# Designing a minibinder for prefoldin subunit 6

A tryptophan on a β-strand is the landmark of this site on prefoldin subunit 6 from Perkinsus. Around it lie hydrophobic strand residues and a helix bearing several glutamates.

Target sequence: MSSHSTPLQNQYQDTVTEIQDVQERLQKLYGKVRTLTAQKSENEQVKKEFDVLEDDGVIWKLVGPIMVRQDREEAISNVEKRLEFITSDLDKTNDTVKELEEKLQKKSDELEELQQKFAAMHQGQSGPQATVN

Starting binder, 70 residues: SVRYPEATEEERRAQEEALRRVEERMEAAGDLSPSALTRALLEVTREMRAAGRMKAYIVPSEPGQLDLRQ

A model of the two together, with the target as the first chain:
């Protein structure tokens, strides 16, 4: 009747909400990692083609319906810069994933503790206590 | 500013053939994405170089990447 379990119920709901938010964010980041990994592989293939380009080979850049001759050293530099950007973004994204996965584990442990507290309150009211082991 | 020379007639024919083959591959795959364009360009130009019909590489403009104009 005059139970003050509202703070515990609020803590439980907050933990559930945080878990849901972290899981949603992780799904978006996993998608970003897949995209960045594919982009990295694609640009590495382009760089390999540049590395085997014959001395008299020419690089053309397709711009809409038009091809523009591109300076060889600039084309190589641009692919390398693109790879640096993709790799940096991928590393940063993976770091964030790792942080969120650790947060998810901590919040999951907190939720388990809260569930045990609720189970203990109900078992003390209704009968013999069950053991986890 | 330096202008690059226009492509020779032989280069234009090779470019037109390469774009034709790229279009056919993308249509057959049902994929018109920038990644599909890049893969098709790499495959077609590799094949044409192996056949001795091209000495060039063709790279696409990619959306959202560093602007190559200075």
């Amino acid at each position: 009747m005059s139970s003050h379990s509202t703070p515990l119920q609020n803590q439980y709901q907050d933990t559930v909400t945080e878990i849901q938010d972290v899981q949603e964010r992780l799904q978006k980041l996993y998608g970003k990692v897949r995209t960045l990994t594919a982009q990295k592989s694609e640009n590495e293939q382009v760089k390999k083609e540049f590395d085997v380009l014959e001395d008299d080979g020419v690089i053309w850049k397709l711009v809409g319906p038009i091809m523009v001759r591109q300076d060889r050293e600039e084309a190589i530099s641009n692919v390398e810069k693109r790879l640096e950007f993709i790799t940096s973004d991928l590393d940063k994204t993976n770091d964030t994933v790792k942080e969120l996965e650790e947060k998810l584990q901590k919040k999951s442990d907190e939720l388990e503790e809260l569930q045990q507290k609720f189970a203990a309150m109900h078992q003390g009211q209704s009968g013999p206590q069950a053991t986890v082991n | 500013s330096v202008r690059y020379p226009e492509a020779t007639e032989e280069e234009r024919r090779a470019q037109e053939e390469a774009l034709r083959r790229v279009e056919e591959r993308m249509e057959a795959a049902g994929d018109l994405s920038p990644s599909a364009l890049t893969r098709a360009l790499l495959e077609v130009t590799r094949e044409m170089r192996a056949a001795g019909r091209m000495k060039a590489y063709i790279v696409p403009s990619e959306p959202g990447q560093l602007d190559l104009r200075q």

The binder runs a short strand alongside the one carrying target Trp60 and sets its second helix against the acidic helix. Every structure and outcome here is computed, with no binding measurements involved. Each variant is made from the best design so far, and its replacements carry forward only if it ranks higher.

## Leu19Met/Ala56Val

Binder Leu19, in the first helix, touches target Leu62 and Met67, while strand residue Ala56 rests on target Val58. What is Leu19Met/Ala56Val likely to do to binding?

Probably nothing, by prediction. In a shifted pose, Met19 keeps only target Met67 and Val56 meets target Trp60. New backbone hydrogen bonds from binder Arg3 may offset the lost packing.

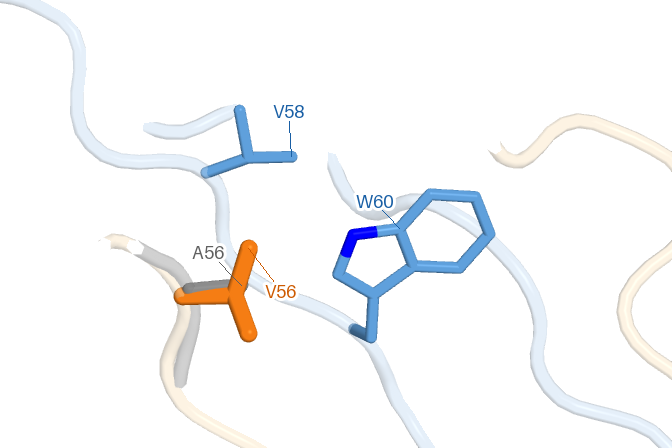
Ala56Val beside target Val58 and Trp60, with the old side chain gray, the new one orange and target residues blue. The close-ups each come from a single predicted structure, whose polar contacts are dashed; the text goes by what most predictions agree on, which may be fewer bonds.

## Tyr4Glu/Gln15Leu/Gln65Phe

Binder loop residue Tyr4 touches target Arg69, first-helix Gln15 touches target Met67, and loop residue Gln65 has no steady partner. How does this variant stack up against the starting design?

It is predicted to be roughly level. The pose shifts, Glu4 and Leu15 reach target Trp60, and Phe65 meets target Gln39 and Glu42, all without evident benefit.

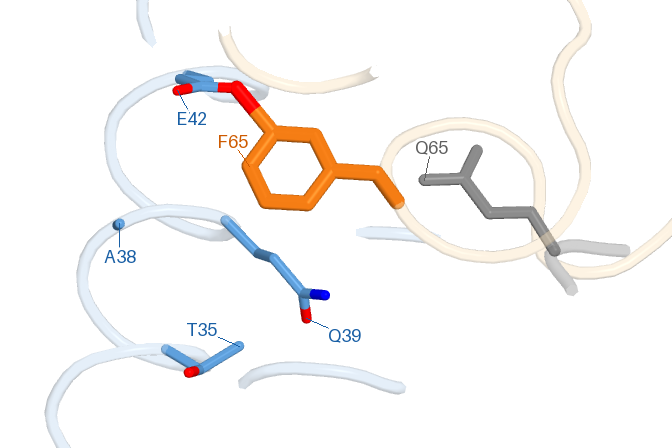
Gln65Phe near target Thr35, Ala38, Gln39 and Glu42, with the old binder laid onto the new pose.

## Pro5Met/Ser35Lys/Lys55Tyr

Binder Pro5 grazes target Trp60 and Arg69, and second-helix Ser35 grazes target Glu42. Loop residue Lys55 forms a salt bridge with target Asp56 and a backbone hydrogen bond with target Val58. What binding outcome would you expect from replacing all three?

Binding is predicted to be impaired. The binder cannot be placed reliably, so no contacts explain the result.

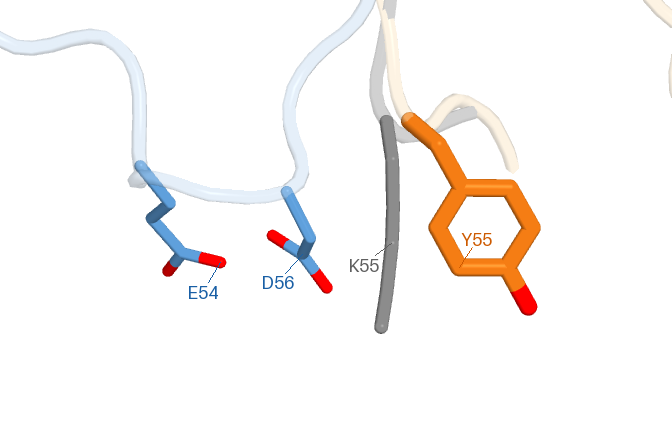
Lys55Tyr with target Glu54 and Asp56.

## Tyr4Glu/Leu42Ile

Binder Tyr4 leans on target Arg69, and second-helix Leu42 sits against target Gln45, Val46 and Glu49. What is this pair of replacements likely to do?

It is predicted to enhance binding, and both carry forward. Glu4 only brushes target Arg69, Ile42 loses target Val46, and binder Pro63 gains target Arg82. These contacts do not clearly explain the gain or single out either replacement.

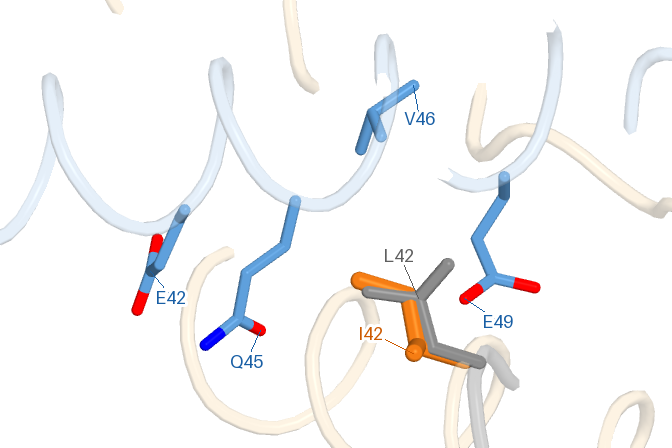
Leu42Ile among target Glu42, Gln45, Val46 and Glu49.

## Ala7Trp/Gln15Ile/Val59Leu

Binder loop residue Ala7 touches target Trp60, Gln15 touches target Met67, and strand residue Val59 meets target Phe50. How does this more hydrophobic variant compare with the best design so far?

It falls behind in predicted binding. Trp7 and Ile15 each touch target Trp60 and Met67, and Leu59 adds target Ile59 and Lys61, but binder Leu19 loses target Met67. The added bulk may crowd the interface.

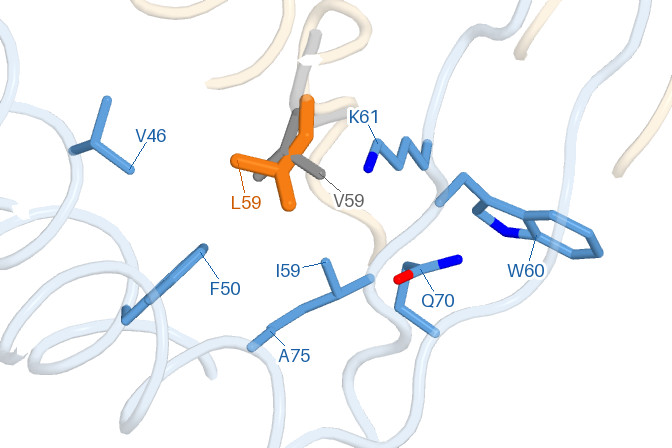
Val59Leu among target Val46, Phe50, Ile59, Trp60 and Lys61.

## Pro5Gln

Binder Pro5, in the N-terminal loop, lies at the fringe of target Trp60 and Arg69. What outcome would you expect from glutamine here?

Predicted binding is impaired. Gln5 keeps only a faint contact with target Trp60. Proline restricts the backbone, so its value may lie in shaping the loop.

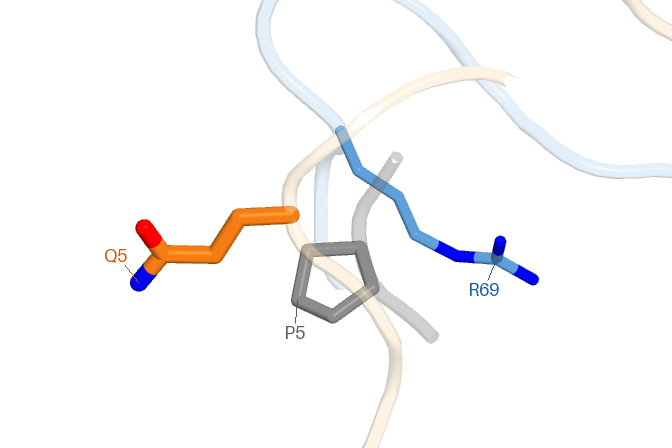
Pro5Gln near target Arg69.

## Arg49Asp

Binder Arg49, in the second helix, forms a salt bridge with target Glu49. What is aspartate likely to do to binding?

It is predicted to diminish it greatly, and no reliable pose emerges. The likely cause is that an attraction has become a repulsion between two acids.

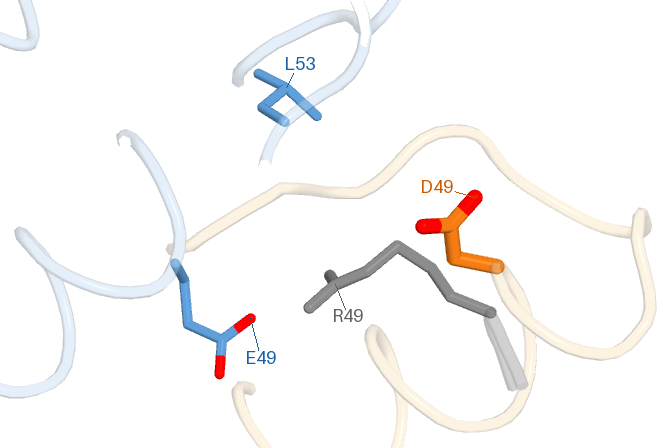
Arg49Asp with target Glu49 and Leu53.

## Ser35Asn/Thr38Ile

In the best design so far, second-helix Ser35 hydrogen-bonds to target Glu42, and Thr38 grazes target Val46. Where does Ser35Asn/Thr38Ile stand against it?

Behind it, in predicted binding. The hydrogen bond disappears, and both new side chains merely skim the target helix. Binder Ala7 and Leu19 also lose their former partners, suggesting that the larger residues alter how the binder sits.

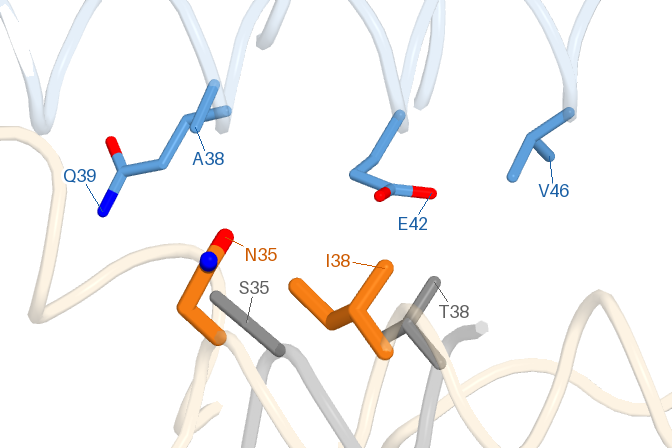
Ser35Asn/Thr38Ile facing target Ala38, Gln39, Glu42 and Val46.

## Tyr57Val

Binder strand residue Tyr57 lies against target Glu49 and Phe50, with its backbone bonded to target Val58 and Trp60. What outcome would you expect from valine?

Predicted binding improves, and Val57 carries forward. It keeps those contacts and adds target Leu53. Valine favors strand geometry, and its compact shape probably suits this hydrophobic spot better than a ring.

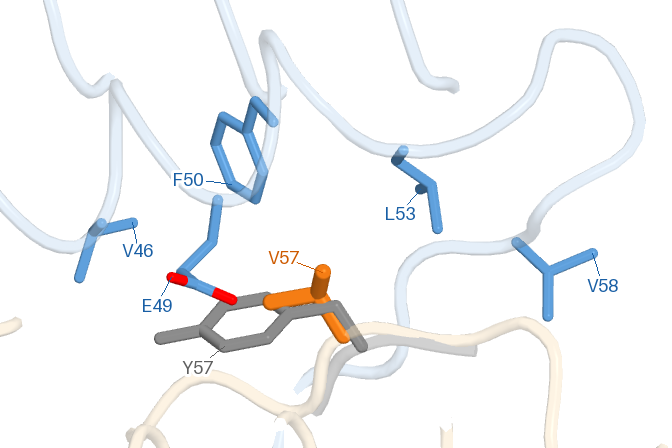
Tyr57Val among target Val46, Glu49, Phe50, Leu53 and Val58.

## Val57Trp/Pro60Gln/Ser61Gln

Binder Val57 touches target Glu49, Phe50 and Leu53. At the strand's end, Pro60 grazes target Lys61 and Leu62, and Ser61 hydrogen-bonds to the latter's backbone. What are these replacements likely to do?

They are predicted to diminish binding sharply. Trp57 loses target Leu53, Gln60 only brushes target Leu62, and Gln61 trades its hydrogen bonds for contact with target Lys61. Both excess bulk and shortened strand pairing could contribute.

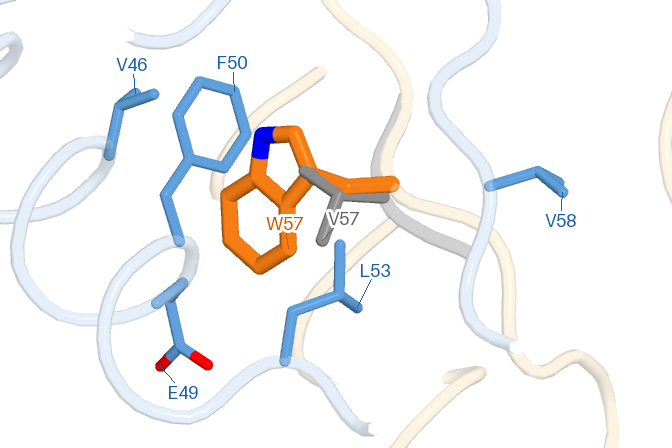
Val57Trp among target Val46, Glu49, Phe50, Leu53 and Val58.

## Glu6Gly/Gln15Leu/Ile42Leu

Binder loop residue Glu6 skims target Trp60 and Arg69, Gln15 touches target Met67, and Ile42 now meets target Gln45, Val46 and Glu49. How does this variant stack up against the best design so far?

It comes out ahead in predicted binding, and all three replacements carry forward. Leu15 spans target Trp60 and Met67, Leu42 keeps the same partners, and Gly6 grazes target Arg69. Binder Val2 settles onto target Leu62, Pro65 and Ile66. Broader hydrophobic coverage may explain the gain, though no replacement can be credited alone.

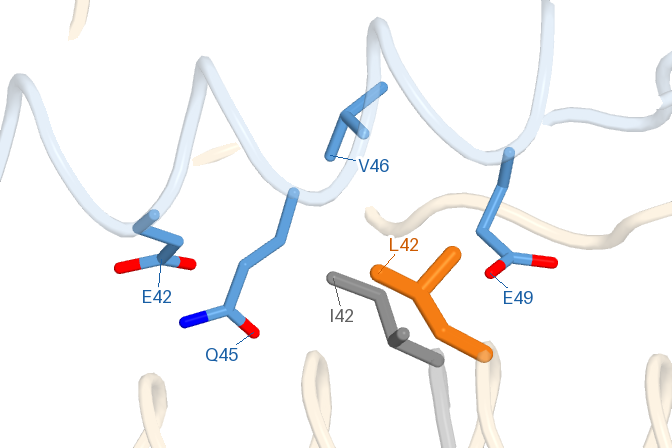
Ile42Leu among target Glu42, Gln45, Val46 and Glu49.

## Gln65Glu

Binder Gln65, in the C-terminal loop, now rests against target Arg82. What outcome would you expect from a negative charge here?

Predicted binding is comparable, so glutamine stays. Glu65 forms salt bridges with target Lys61 and Arg82, but on a loop these may only repay the cost of shedding water and losing mobility.

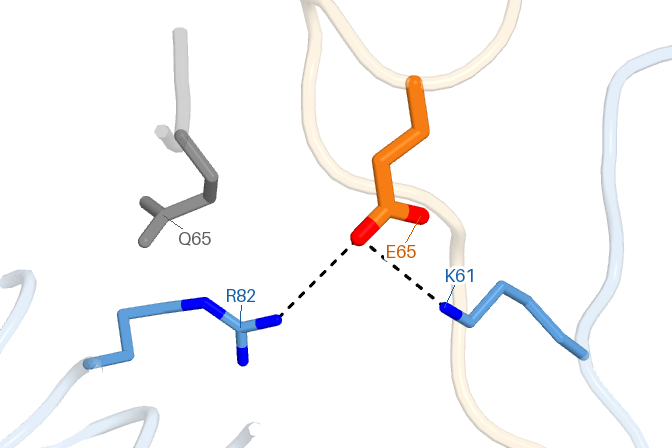
Gln65Glu with target Lys61 and Arg82, the old binder laid onto the new pose.

## Leu19Ile/Leu66Ile/Gln70Tyr

Binder Leu19 touches target Met67. In the tail, Leu66 grazes target Arg82 and Gln70 has no steady partner. What is this trio likely to do to binding?

Little or nothing is predicted. Ile19 still touches target Met67, and neither Ile66 nor Tyr70 holds a contact. The changes seem too mild or too peripheral to matter.

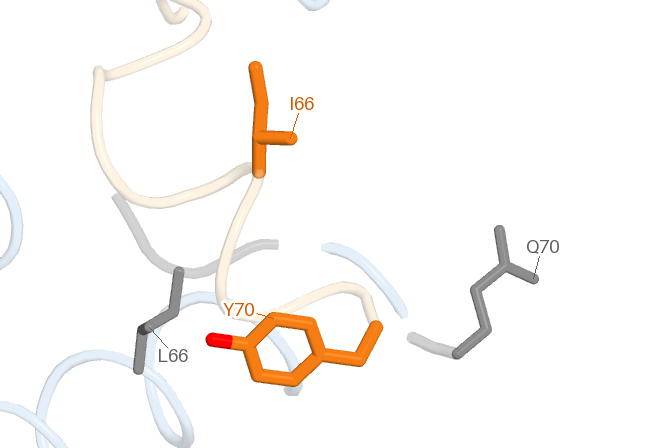
Leu66Ile/Gln70Tyr, with the old binder laid onto the new pose and no target residue close enough to draw.

## Leu15Phe/Lys55Leu

Binder Leu15 covers target Trp60 and Met67, while Lys55 pairs with target Asp56. How does this variant compare with the best design so far?

Its predicted binding is far behind. Phe15 loses target Trp60, Leu55 keeps its backbone bond but cannot form the salt bridge, and binder Val2 leaves its hydrophobic patch. Either replacement could be responsible.

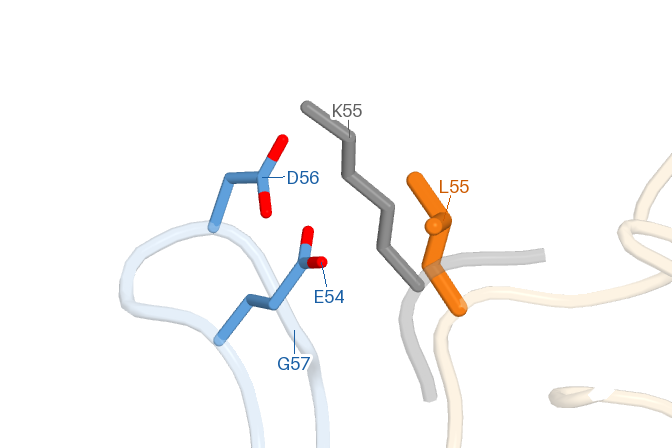
Lys55Leu beside target Glu54, Asp56 and Gly57.

## Lys55Leu/Pro60Gly/Leu66Asp

Binder Lys55 bridges to target Asp56, Pro60 skims target Lys61 and Leu62, and Leu66 skims target Arg82. What outcome would you expect from this combination?

Predicted binding is severely impaired. The salt bridge and binder Val2's packing vanish again, Gly60 grazes target Leu62, and Asp66 finds no partner. Glycine may also loosen the strand's end.

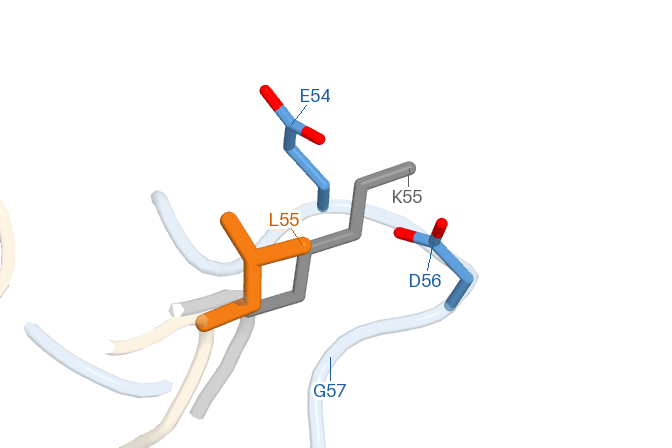
Lys55Leu with target Glu54, Asp56 and Gly57.

## Pro5Glu/Pro60Phe/Gln65Phe

Binder Pro5 now rests on target Ile66, Pro60 grazes target Lys61 and Leu62, and Gln65 touches target Arg82. What are these replacements likely to do?

They are predicted to diminish binding. Phe60 lies against target Leu62 and Phe65 keeps target Arg82, but Glu5 and binder Val2 lose their packing. As with Pro5Gln, the N-terminal loop may suffer without its proline.

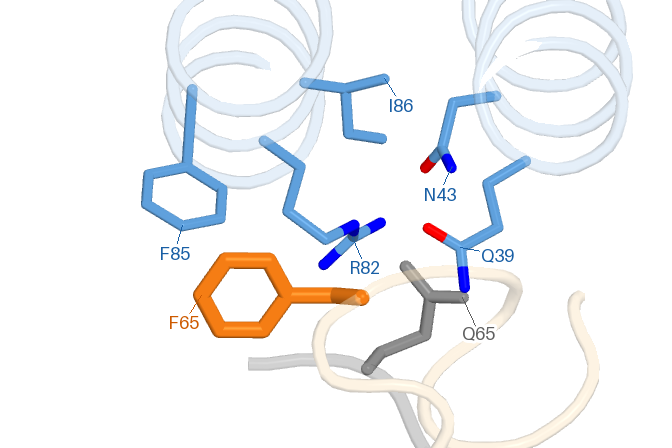
Gln65Phe near target Gln39, Asn43, Arg82, Phe85 and Ile86.

## Ala56Arg/Val59Leu

On the binder strand, Ala56 touches target Val58, while Val59 touches target Phe50 and Lys61 and bonds to the backbone of target Trp60 and Leu62. Where does this variant stand against the best design so far?

Far behind, by prediction. Arg56 gains a salt bridge with target Asp56, but the pose shifts and Leu59 moves to target Met67, losing its backbone bonds. Disrupted strand pairing probably outweighs the new charge pair.

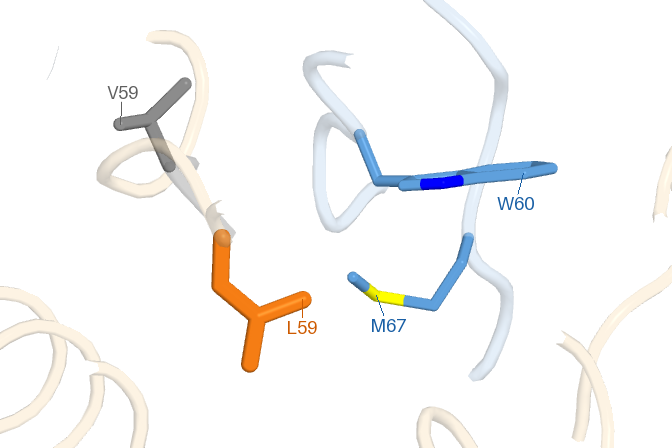
Val59Leu near target Trp60 and Met67, with the old binder laid onto the new pose.

## Glu11Ser/Lys55Leu

Binder Glu11, in the first helix, forms a salt bridge with target Arg69, as Lys55 does with target Asp56. What outcome would you expect from making both neutral?

Predicted binding is greatly impaired. Both bridges and binder Val2's packing are lost, and new contacts from binder Leu19 and Leu41 to target Leu62 apparently cannot compensate. Every variant lacking Lys55 ranks lower, which implicates it, although it is never replaced alone.

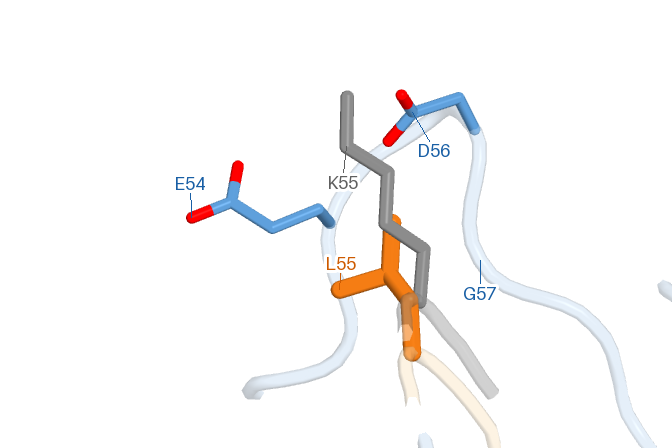
Lys55Leu near target Glu54, Asp56 and Gly57.

## What this target wants from a binder

The best design overall carries Tyr4Glu/Glu6Gly/Gln15Leu/Tyr57Val, with position 42 back at leucine. It has a confidently modelled interface and is predicted to bind far better than the start.

Final sequence: SVREPGATEEERRALEEALRRVEERMEAAGDLSPSALTRALLEVTREMRAAGRMKAVIVPSEPGQLDLRQ

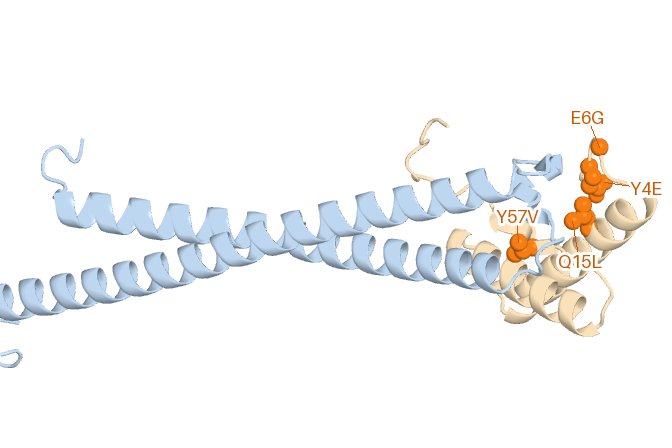
The final complex, with the target pale blue, the binder pale orange and side chains that differ from the start as orange spheres.

The predictions favor a binder that pairs its backbone, from position 55 to 61, with target Val58, Trp60 and Leu62. Compact valines at binder positions 57 and 59 suit the surface around target Phe50, and Ser61 closes the pairing. Binder Leu15 and Leu19 cover target Met67, with Leu15 and the small Ala7 against target Trp60. An aliphatic residue at binder position 42 meets the target helix, while Val2 and Pro5 lay the N-terminal loop over target Ile66.

Around this core, the predictions favor complementary charges: binder Arg49 with target Glu49 most clearly, binder Lys55 with target Asp56 probably, and binder Glu11 with target Arg69 possibly. They disfavor an acid at binder position 49, the loss of Pro5, and combinations that enlarge positions 57 or 59, or 35 and 38 together. Extra contacts from the binder's C-terminal tail bring no evident predicted gain.